# A Minibinder Against a PNPOx-Family Domain

A tryptophan sits in a loop of this target, offering a broad aromatic surface beside a proline, and much of the starting binder gathers around it. The target is a bacterial protein annotated as a pyridoxamine 5'-phosphate oxidase N-terminal domain-containing protein. The binder is a 63-residue minibinder.

Target sequence: MNRSDLVAFLRRHSLAVQATTSSSGAPQAAVVGIVVTEDLELFFDTLDDTRKLQNLRRDPRVAFVIGWSEDAPTVQYEGIADEPKGDELERLKKLYFERFPDGPSREEWPGITYVRVKPTWIRHSDFGGAAPRITELNAAELARL

Starting design: RSVEDYGVELNGDVSEDDLEELLEFVESQGASPKLTKAVLKDAVANPGIPLEQAKFNFLQIYN

This is the structural model for those sequences.
Amino acid sequence: MNRSDLVAFLRRHSLAVQATTSSSGAPQAAVVGIVVTEDLELFFDTLDDTRKLQNLRRDPRVAFVIGWSEDAPTVQYEGIADEPKGDELERLKKLYFERFPDGPSREEWPGITYVRVKPTWIRHSDFGGAAPRITELNAAELARL
Amino acid sequence: RSVEDYGVELNGDVSEDDLEELLEFVESQGASPKLTKAVLKDAVANPGIPLEQAKFNFLQIYN
């Protein structure tokens, strides 16, 4: 599976289940609306007082599940979150607003915050054929992809 | 409180009853008055989004 195929699969999904860790190390999950860049980065908006953002500001390690329909492929995605600024933020916002037309009006929401995730590990699992097809990419393989 | 009490301008493209229901929902979640007003303005700006989708969109961002 090449990068273009993986990007295309991820972009068929507007929602992901995101996992973060609390201050005690306990897992916490939430649904987020995502966009996916050509470089397999994720981007979403949230509010600055949410558990998920407070967790990421303390420990930027994050995981996602993308795609969970029966007999369809699923992606497990691990990465490192940051809060982009300047031109990079504006580029990512443009991509986000193309997917979520209500995104521009949310710029006025008090506490609105934007998060980018750079992948460190991805597994694509397809159980819909005669045999399972598993593609797993570590950070080095993602950098060469 | 009502949509009018928040000072949100209605434009006829969005049901006032739907906006009042959205208001009640957002307040029930504990949103500040400032955030509540912003959510109502967002709904008026995006009239094609059904009420239940607007509630879901708010929750996934607010949670």

Everything here, structures and outcomes alike, comes from computation; no binding has been measured.

The tryptophan is Trp109 of the target, next to Pro110. In the starting model, the binder's helix 2 brings Leu35, Ala38 and Val39 against it, and Phe58 reaches it from helix 3. Nearby, the target's Asp102, Ser105 and Arg106 form a polar, charged helical patch, faced by the binder's Asp42, Asn46, Ile49 and Asn57. On the other side, the binder's Ile61 lies against the target's Thr46, Leu47, Arg106 and Trp109. Each mutant below carries one substitution and is compared with the best design so far.

## 1. Serine in place of Phe58

Putting serine in place of the binder's Phe58, in helix 3, is computed to be strongly unfavorable, so the starting design stays the best so far. Phe58 lies against the target's Trp109. With serine, the model settles on no dependable placement, so no new contacts can be read. A likely reason is that small, polar serine cannot replace the aromatic surface that phenylalanine offers Trp109.

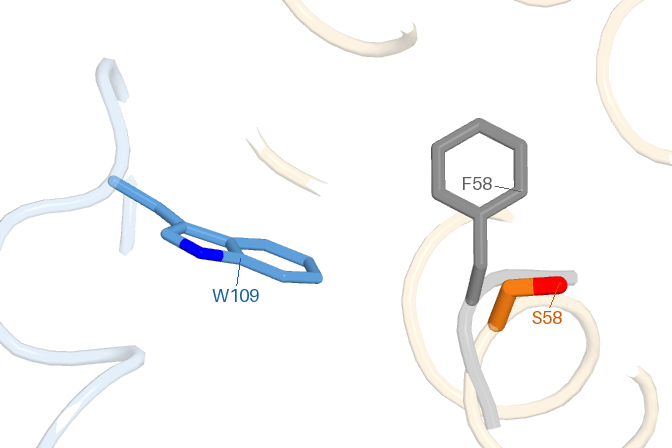
Serine in place of Phe58, near the target's Trp109; the old side chain is gray, the new one orange and the target's residue blue. Only one of the repeated predictions is pictured each time, with dashes for its possible hydrogen bonds; the text counts only contacts that most of the models share.

## 2. Alanine in place of Tyr62

The second mutant has alanine in place of Tyr62, near the end of helix 3. This substitution is computed to be favorable, and it becomes the best design so far. Tyr62 rests against the target's Leu47; Ala62 makes only slight contact with Leu47 and Thr50. Meanwhile, the neighboring Ile61 gains a backbone-to-backbone hydrogen bond with Leu47. That gain may help offset the lost tyrosine contact, though the contacts do not prove it.

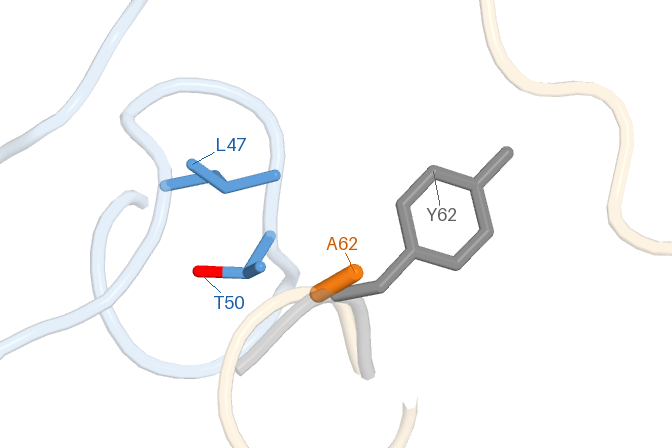
Alanine in place of Tyr62, with the target's Leu47 and Thr50.

## 3. Phenylalanine in place of Ile61

Phenylalanine in place of Ile61, in helix 3, is computed to be strongly unfavorable, and the Ala62 design is kept. Ile61 touches the target's Thr46, Leu47, Arg106 and Trp109, while its backbone hydrogen-bonds to Thr46 and Leu47. The phenylalanine mutant yields no trustworthy placement. Perhaps the larger, flat ring does not fit where the compact isoleucine does.

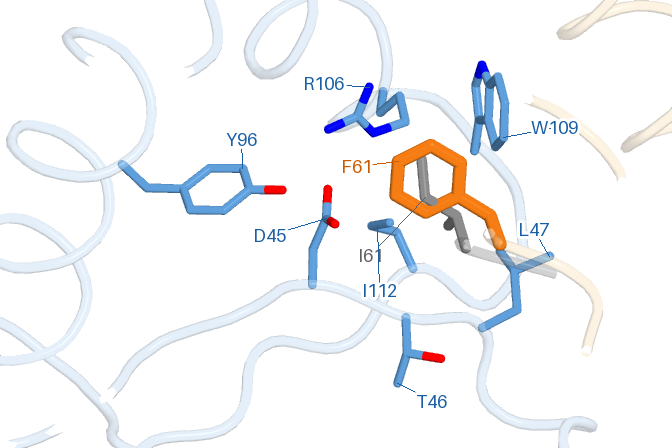
Phenylalanine in place of Ile61, among target residues including Thr46, Leu47, Arg106 and Trp109.

## 4. Tryptophan in place of Ile61

At the same position, tryptophan in place of Ile61 is also computed to be strongly unfavorable; the best design so far does not change. The isoleucine contacts at stake are those just described, and again the model gives no binding arrangement that can be relied on. Tryptophan is bulkier still, so this result fits the same inference about size.

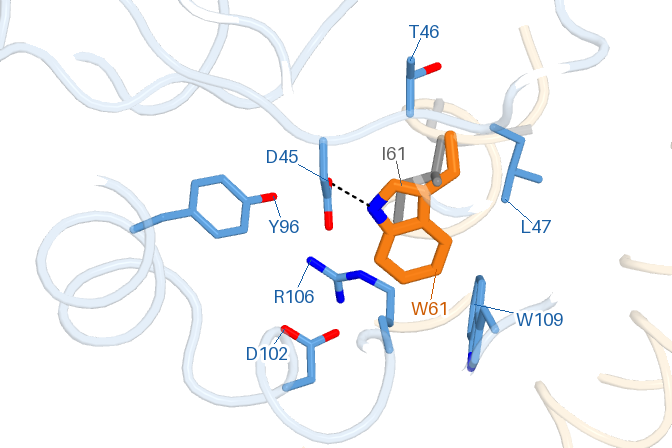
Tryptophan in place of Ile61, among target residues including Thr46, Leu47, Arg106 and Trp109.

## 5. Tryptophan in place of Leu35

Now helix 2: tryptophan in place of Leu35 is computed to be strongly unfavorable, and the mutant is set aside. Leu35 touches the target's Leu47, Trp109 and Pro110. Trp35 keeps all three and adds Gly111, yet contacts elsewhere disappear: Asp42 with Ser105, Asn46 with Asp102, and Phe58 with Trp109. The larger side chain may gain its own contacts at the expense of its neighbors'.

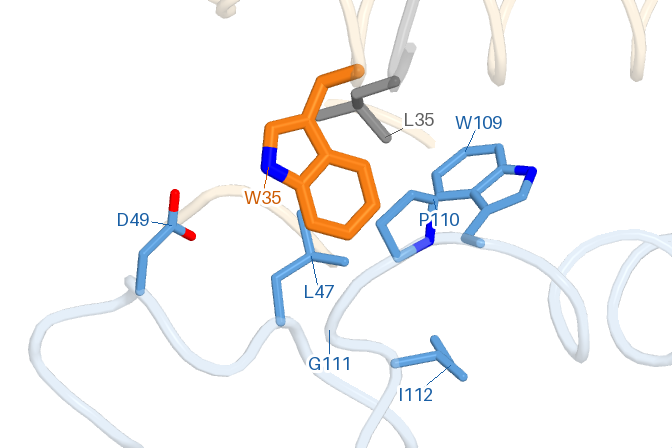
Tryptophan in place of Leu35, with target residues including Leu47, Trp109, Pro110 and Gly111.

## 6. Leucine in place of Ala62

Position 62 returns, this time with leucine in place of Ala62. The substitution is computed to be strongly unfavorable, so alanine remains. Ala62 has only slight contact with the target's Leu47 and Thr50, and the leucine mutant has no pose clear enough to interpret. Size alone does not explain this, since the still larger Tyr62 is modelled in place in the starting design.

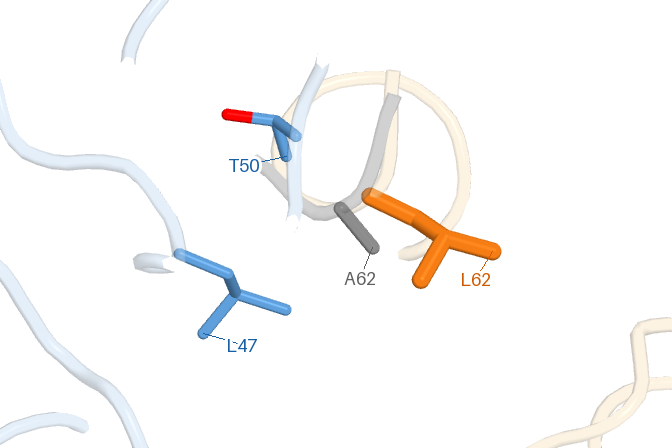
Leucine in place of Ala62, with the target's Leu47 and Thr50.

## 7. Leucine in place of Asn63

Leucine in place of Asn63, the binder's last residue, is computed to be roughly neutral, and the best design so far stands. Both side chains only graze the target's Thr50 and Lys52. With so little contact before or after, it is unsurprising that exchanging a polar side chain for a greasy one matters little in the prediction.

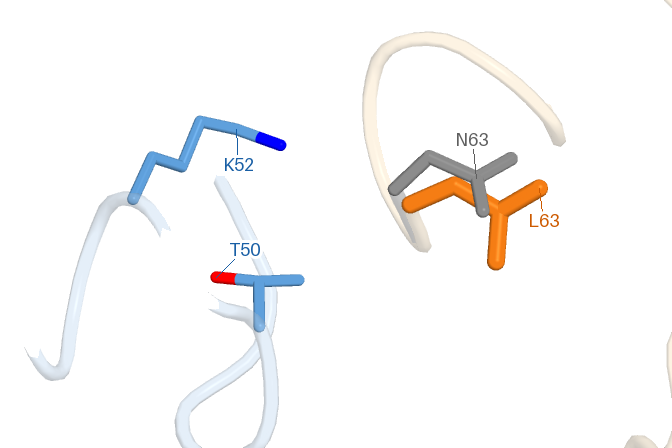
Leucine in place of Asn63, with the target's Thr50 and Lys52.

## 8. Methionine in place of Ile49

In the loop between helices 2 and 3, methionine in place of Ile49 is computed to make little difference, so isoleucine is retained. Either side chain lies against the target's Asp102, although the mutant loses the contact between Asn46 and that same aspartate. Isoleucine and methionine are both nonpolar and similar in size, which may be why they are nearly interchangeable here.

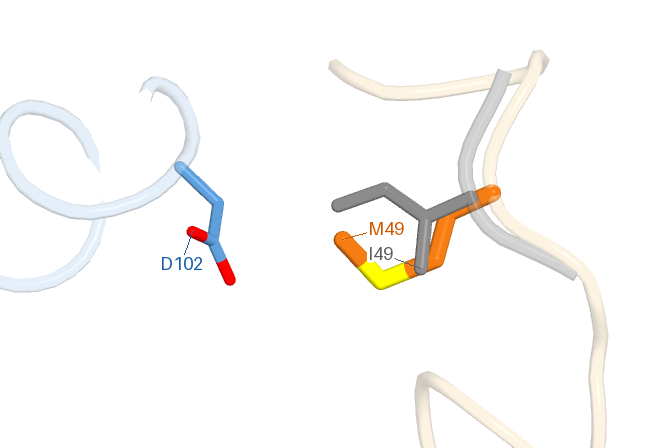
Methionine in place of Ile49, with the target's Asp102.

## 9. Leucine in place of Lys41

Leucine in place of Lys41, in helix 2, is computed to be neither clearly favorable nor unfavorable, and it is not carried forward. Neither side chain has a lasting contact with the target. The substitution removes a positive charge, but with no partner for that charge in the model, a small effect is plausible.

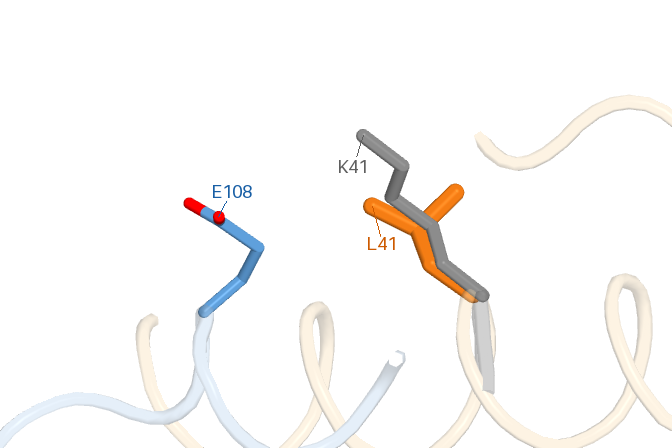
Leucine in place of Lys41, with the target's Glu108.

## 10. Histidine in place of Ala38

For histidine in place of Ala38, in helix 2, the computed effect is close to neutral, and alanine stays. Ala38 touches the target's Trp109. His38 keeps that contact, reaches Glu108 and Pro110, and hydrogen-bonds to the backbone of Glu108. But Leu35 loses its contacts with Leu47 and Pro110, and Asp42 its hydrogen bond to Ser105. These gains and losses may roughly cancel.

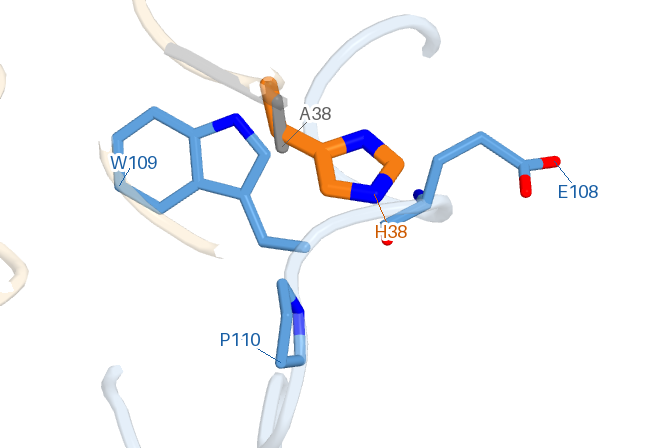
Histidine in place of Ala38, with the target's Glu108, Trp109 and Pro110.

## 11. Valine in place of Lys34

Valine in place of Lys34, early in helix 2, is computed to be strongly unfavorable, leaving the best design so far as it was. Lys34 lies against the target's Pro110, whereas the valine mutant gives no reliable arrangement to examine. Valine is shorter and uncharged, but this single result cannot say which difference matters.

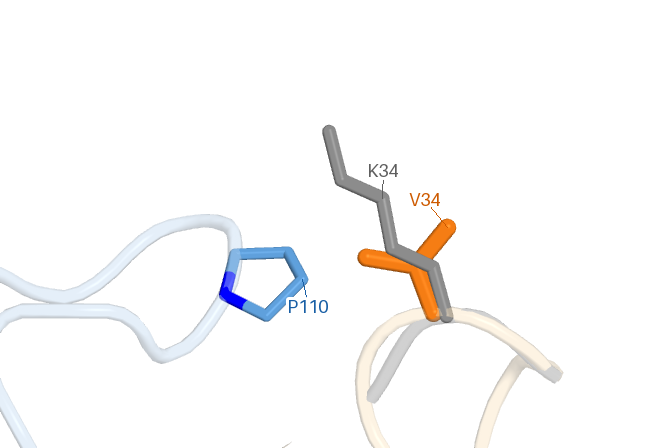
Valine in place of Lys34, laid onto the earlier design's pose, with the target's Pro110.

## 12. Arginine in place of Gln60

With arginine in place of Gln60, in helix 3, the mutant is computed to be favorable and becomes the best design so far, alongside Ala62. Gln60 hydrogen-bonds to the backbone of the target's Gly33. Arg60 gives that up, forms a salt bridge with Asp45 and touches Phe100, while the backbone hydrogen bond to Lys52 remains. The new pairing of opposite charges probably outweighs the nearness of Arg106, which is also positive.

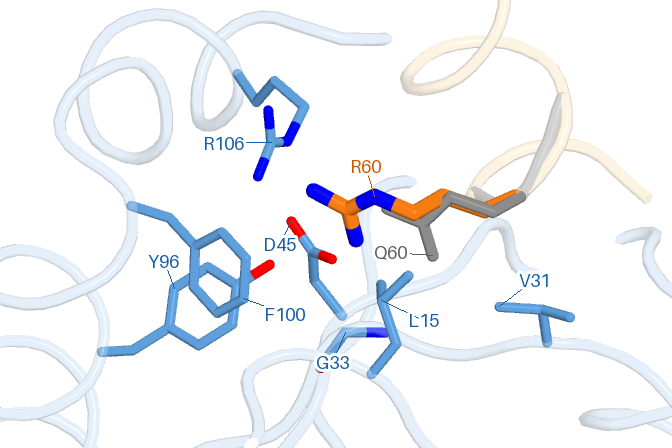
Arginine in place of Gln60, with target residues including Gly33, Asp45, Phe100 and Arg106.

## 13. Glutamate in place of Asp42

Glutamate in place of Asp42, in helix 2, is computed to be about neutral, so aspartate stays. Asp42 hydrogen-bonds to the target's Ser105 and touches Trp109, but sits close to the like-charged Asp102. Glu42 gains a salt bridge with Arg106 and a hydrogen bond to Trp109, yet loses the one to Ser105. It also remains near Asp102, and that persisting repulsion may offset the gains.

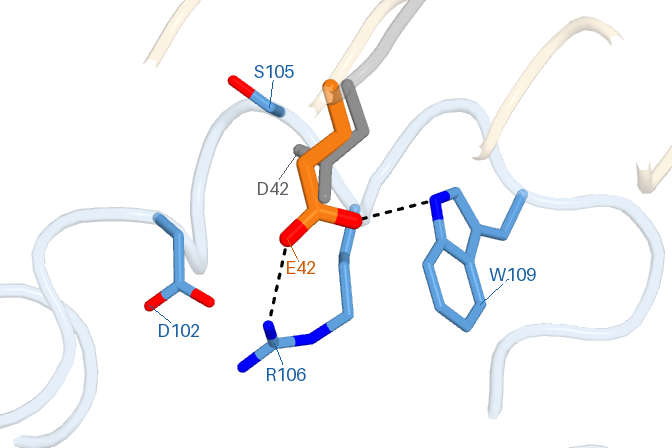
Glutamate in place of Asp42, with the target's Asp102, Ser105, Arg106 and Trp109.

## 14. Glycine in place of Leu35

Glycine in place of Leu35 is computed to be unfavorable, though less severely than tryptophan there, and leucine is kept. Leu35 rests against the target's Leu47 and Trp109; Gly35 has just a faint contact with Pro110. Removing the side chain removes its nonpolar surface, a simple likely reason for the result.

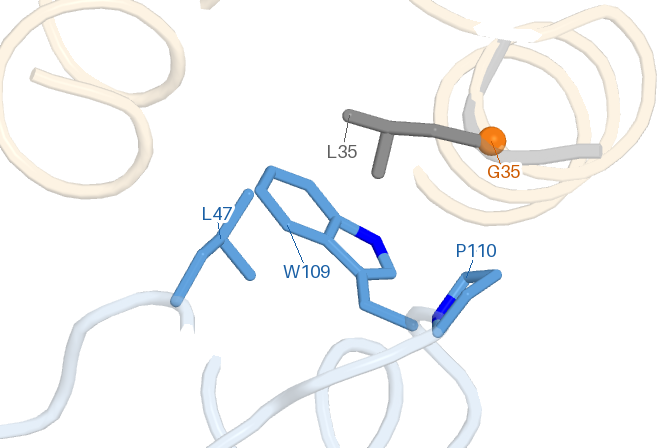
Glycine in place of Leu35, with the target's Leu47, Trp109 and Pro110.

## 15. Glutamate in place of Lys34

Glutamate in place of Lys34 reverses the charge, yet is computed to be nearly neutral; lysine stays in the best design so far. Both side chains lie against the target's Pro110. Taken with the valine mutant, this suggests that a longer, polar side chain matters more here than the sign of its charge.

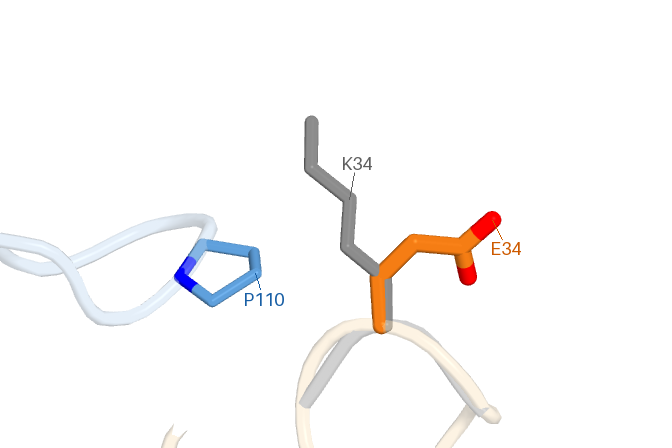
Glutamate in place of Lys34, with the target's Pro110.

## 16. Serine in place of Asp42

Serine in place of Asp42 is computed to be strongly favorable, and it joins Ala62 and Arg60 in the best design so far. Ser42 hydrogen-bonds to the side chain and backbone of the target's Ser105 and to Trp109, which it also touches. Ala38 gains a backbone hydrogen bond to Trp109. Unlike aspartate or glutamate, serine brings no negative charge near Asp102, which probably contributes.

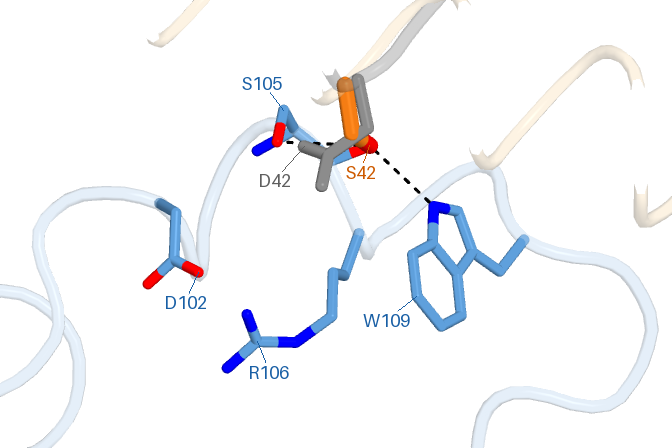
Serine in place of Asp42, with the target's Asp102, Ser105, Arg106 and Trp109.

## 17. Isoleucine in place of Val39

Isoleucine in place of Val39, in helix 2, is computed to be roughly neutral, and valine remains. Both side chains touch the target's Trp109, but the mutant loses the contact between Phe58 and Trp109. Isoleucine is only slightly larger than valine and equally nonpolar, consistent with a small net effect.

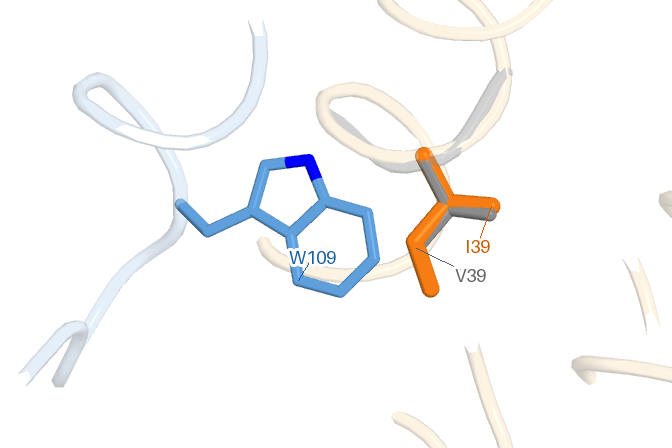
Isoleucine in place of Val39, with the target's Trp109.

## The final design

The overall best is the mutant carrying Ala62, Arg60 and Ser42, computed to be strongly favorable relative to the start.

Final design: RSVEDYGVELNGDVSEDDLEELLEFVESQGASPKLTKAVLKSAVANPGIPLEQAKFNFLRIAN

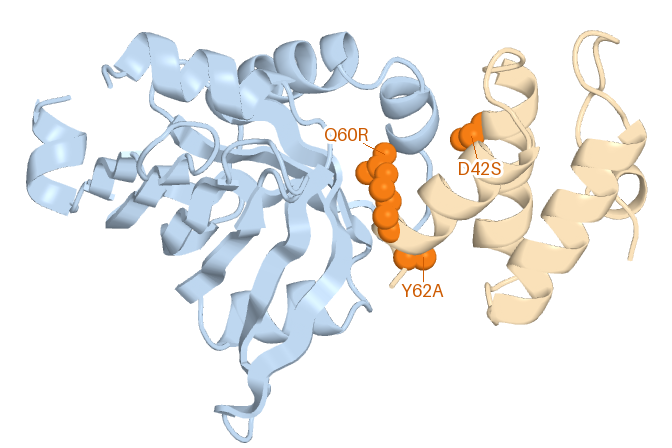
The whole final complex, with the target pale blue, the binder pale orange and the side chains that differ from the start shown as orange spheres.

## What this target wants from a binder

The predictions favor a nonpolar surface around the target's Trp109, with a polar, uncharged contact beside it. At position 35, leucine is preferred to both tryptophan and glycine, so a mid-sized nonpolar side chain looks best. Phenylalanine is favored over serine at 58, the only alternative tried. At 61, isoleucine is favored and the large aromatics are best avoided.

Charge needs matching to its surroundings. Position 42 favors small, neutral serine over aspartate or glutamate, both of which sit near the target's Asp102. Position 60 favors arginine, which can pair with Asp45. At 34, lysine and glutamate are predicted to serve about equally, while valine is to be avoided.

Alanine is favored at 62 over tyrosine and leucine, for reasons the contacts leave open. Positions 38, 39, 41, 49 and 63 tolerate the single substitution tried at each, and so offer little predicted gain from those changes. Phe56, Asn46 and Asn57 also contact the target in the final model, but none was varied, so their importance remains untested. A substitution's own new contacts are not enough to judge it by: the tryptophan at 35 adds one and still fares badly, as contacts elsewhere are lost.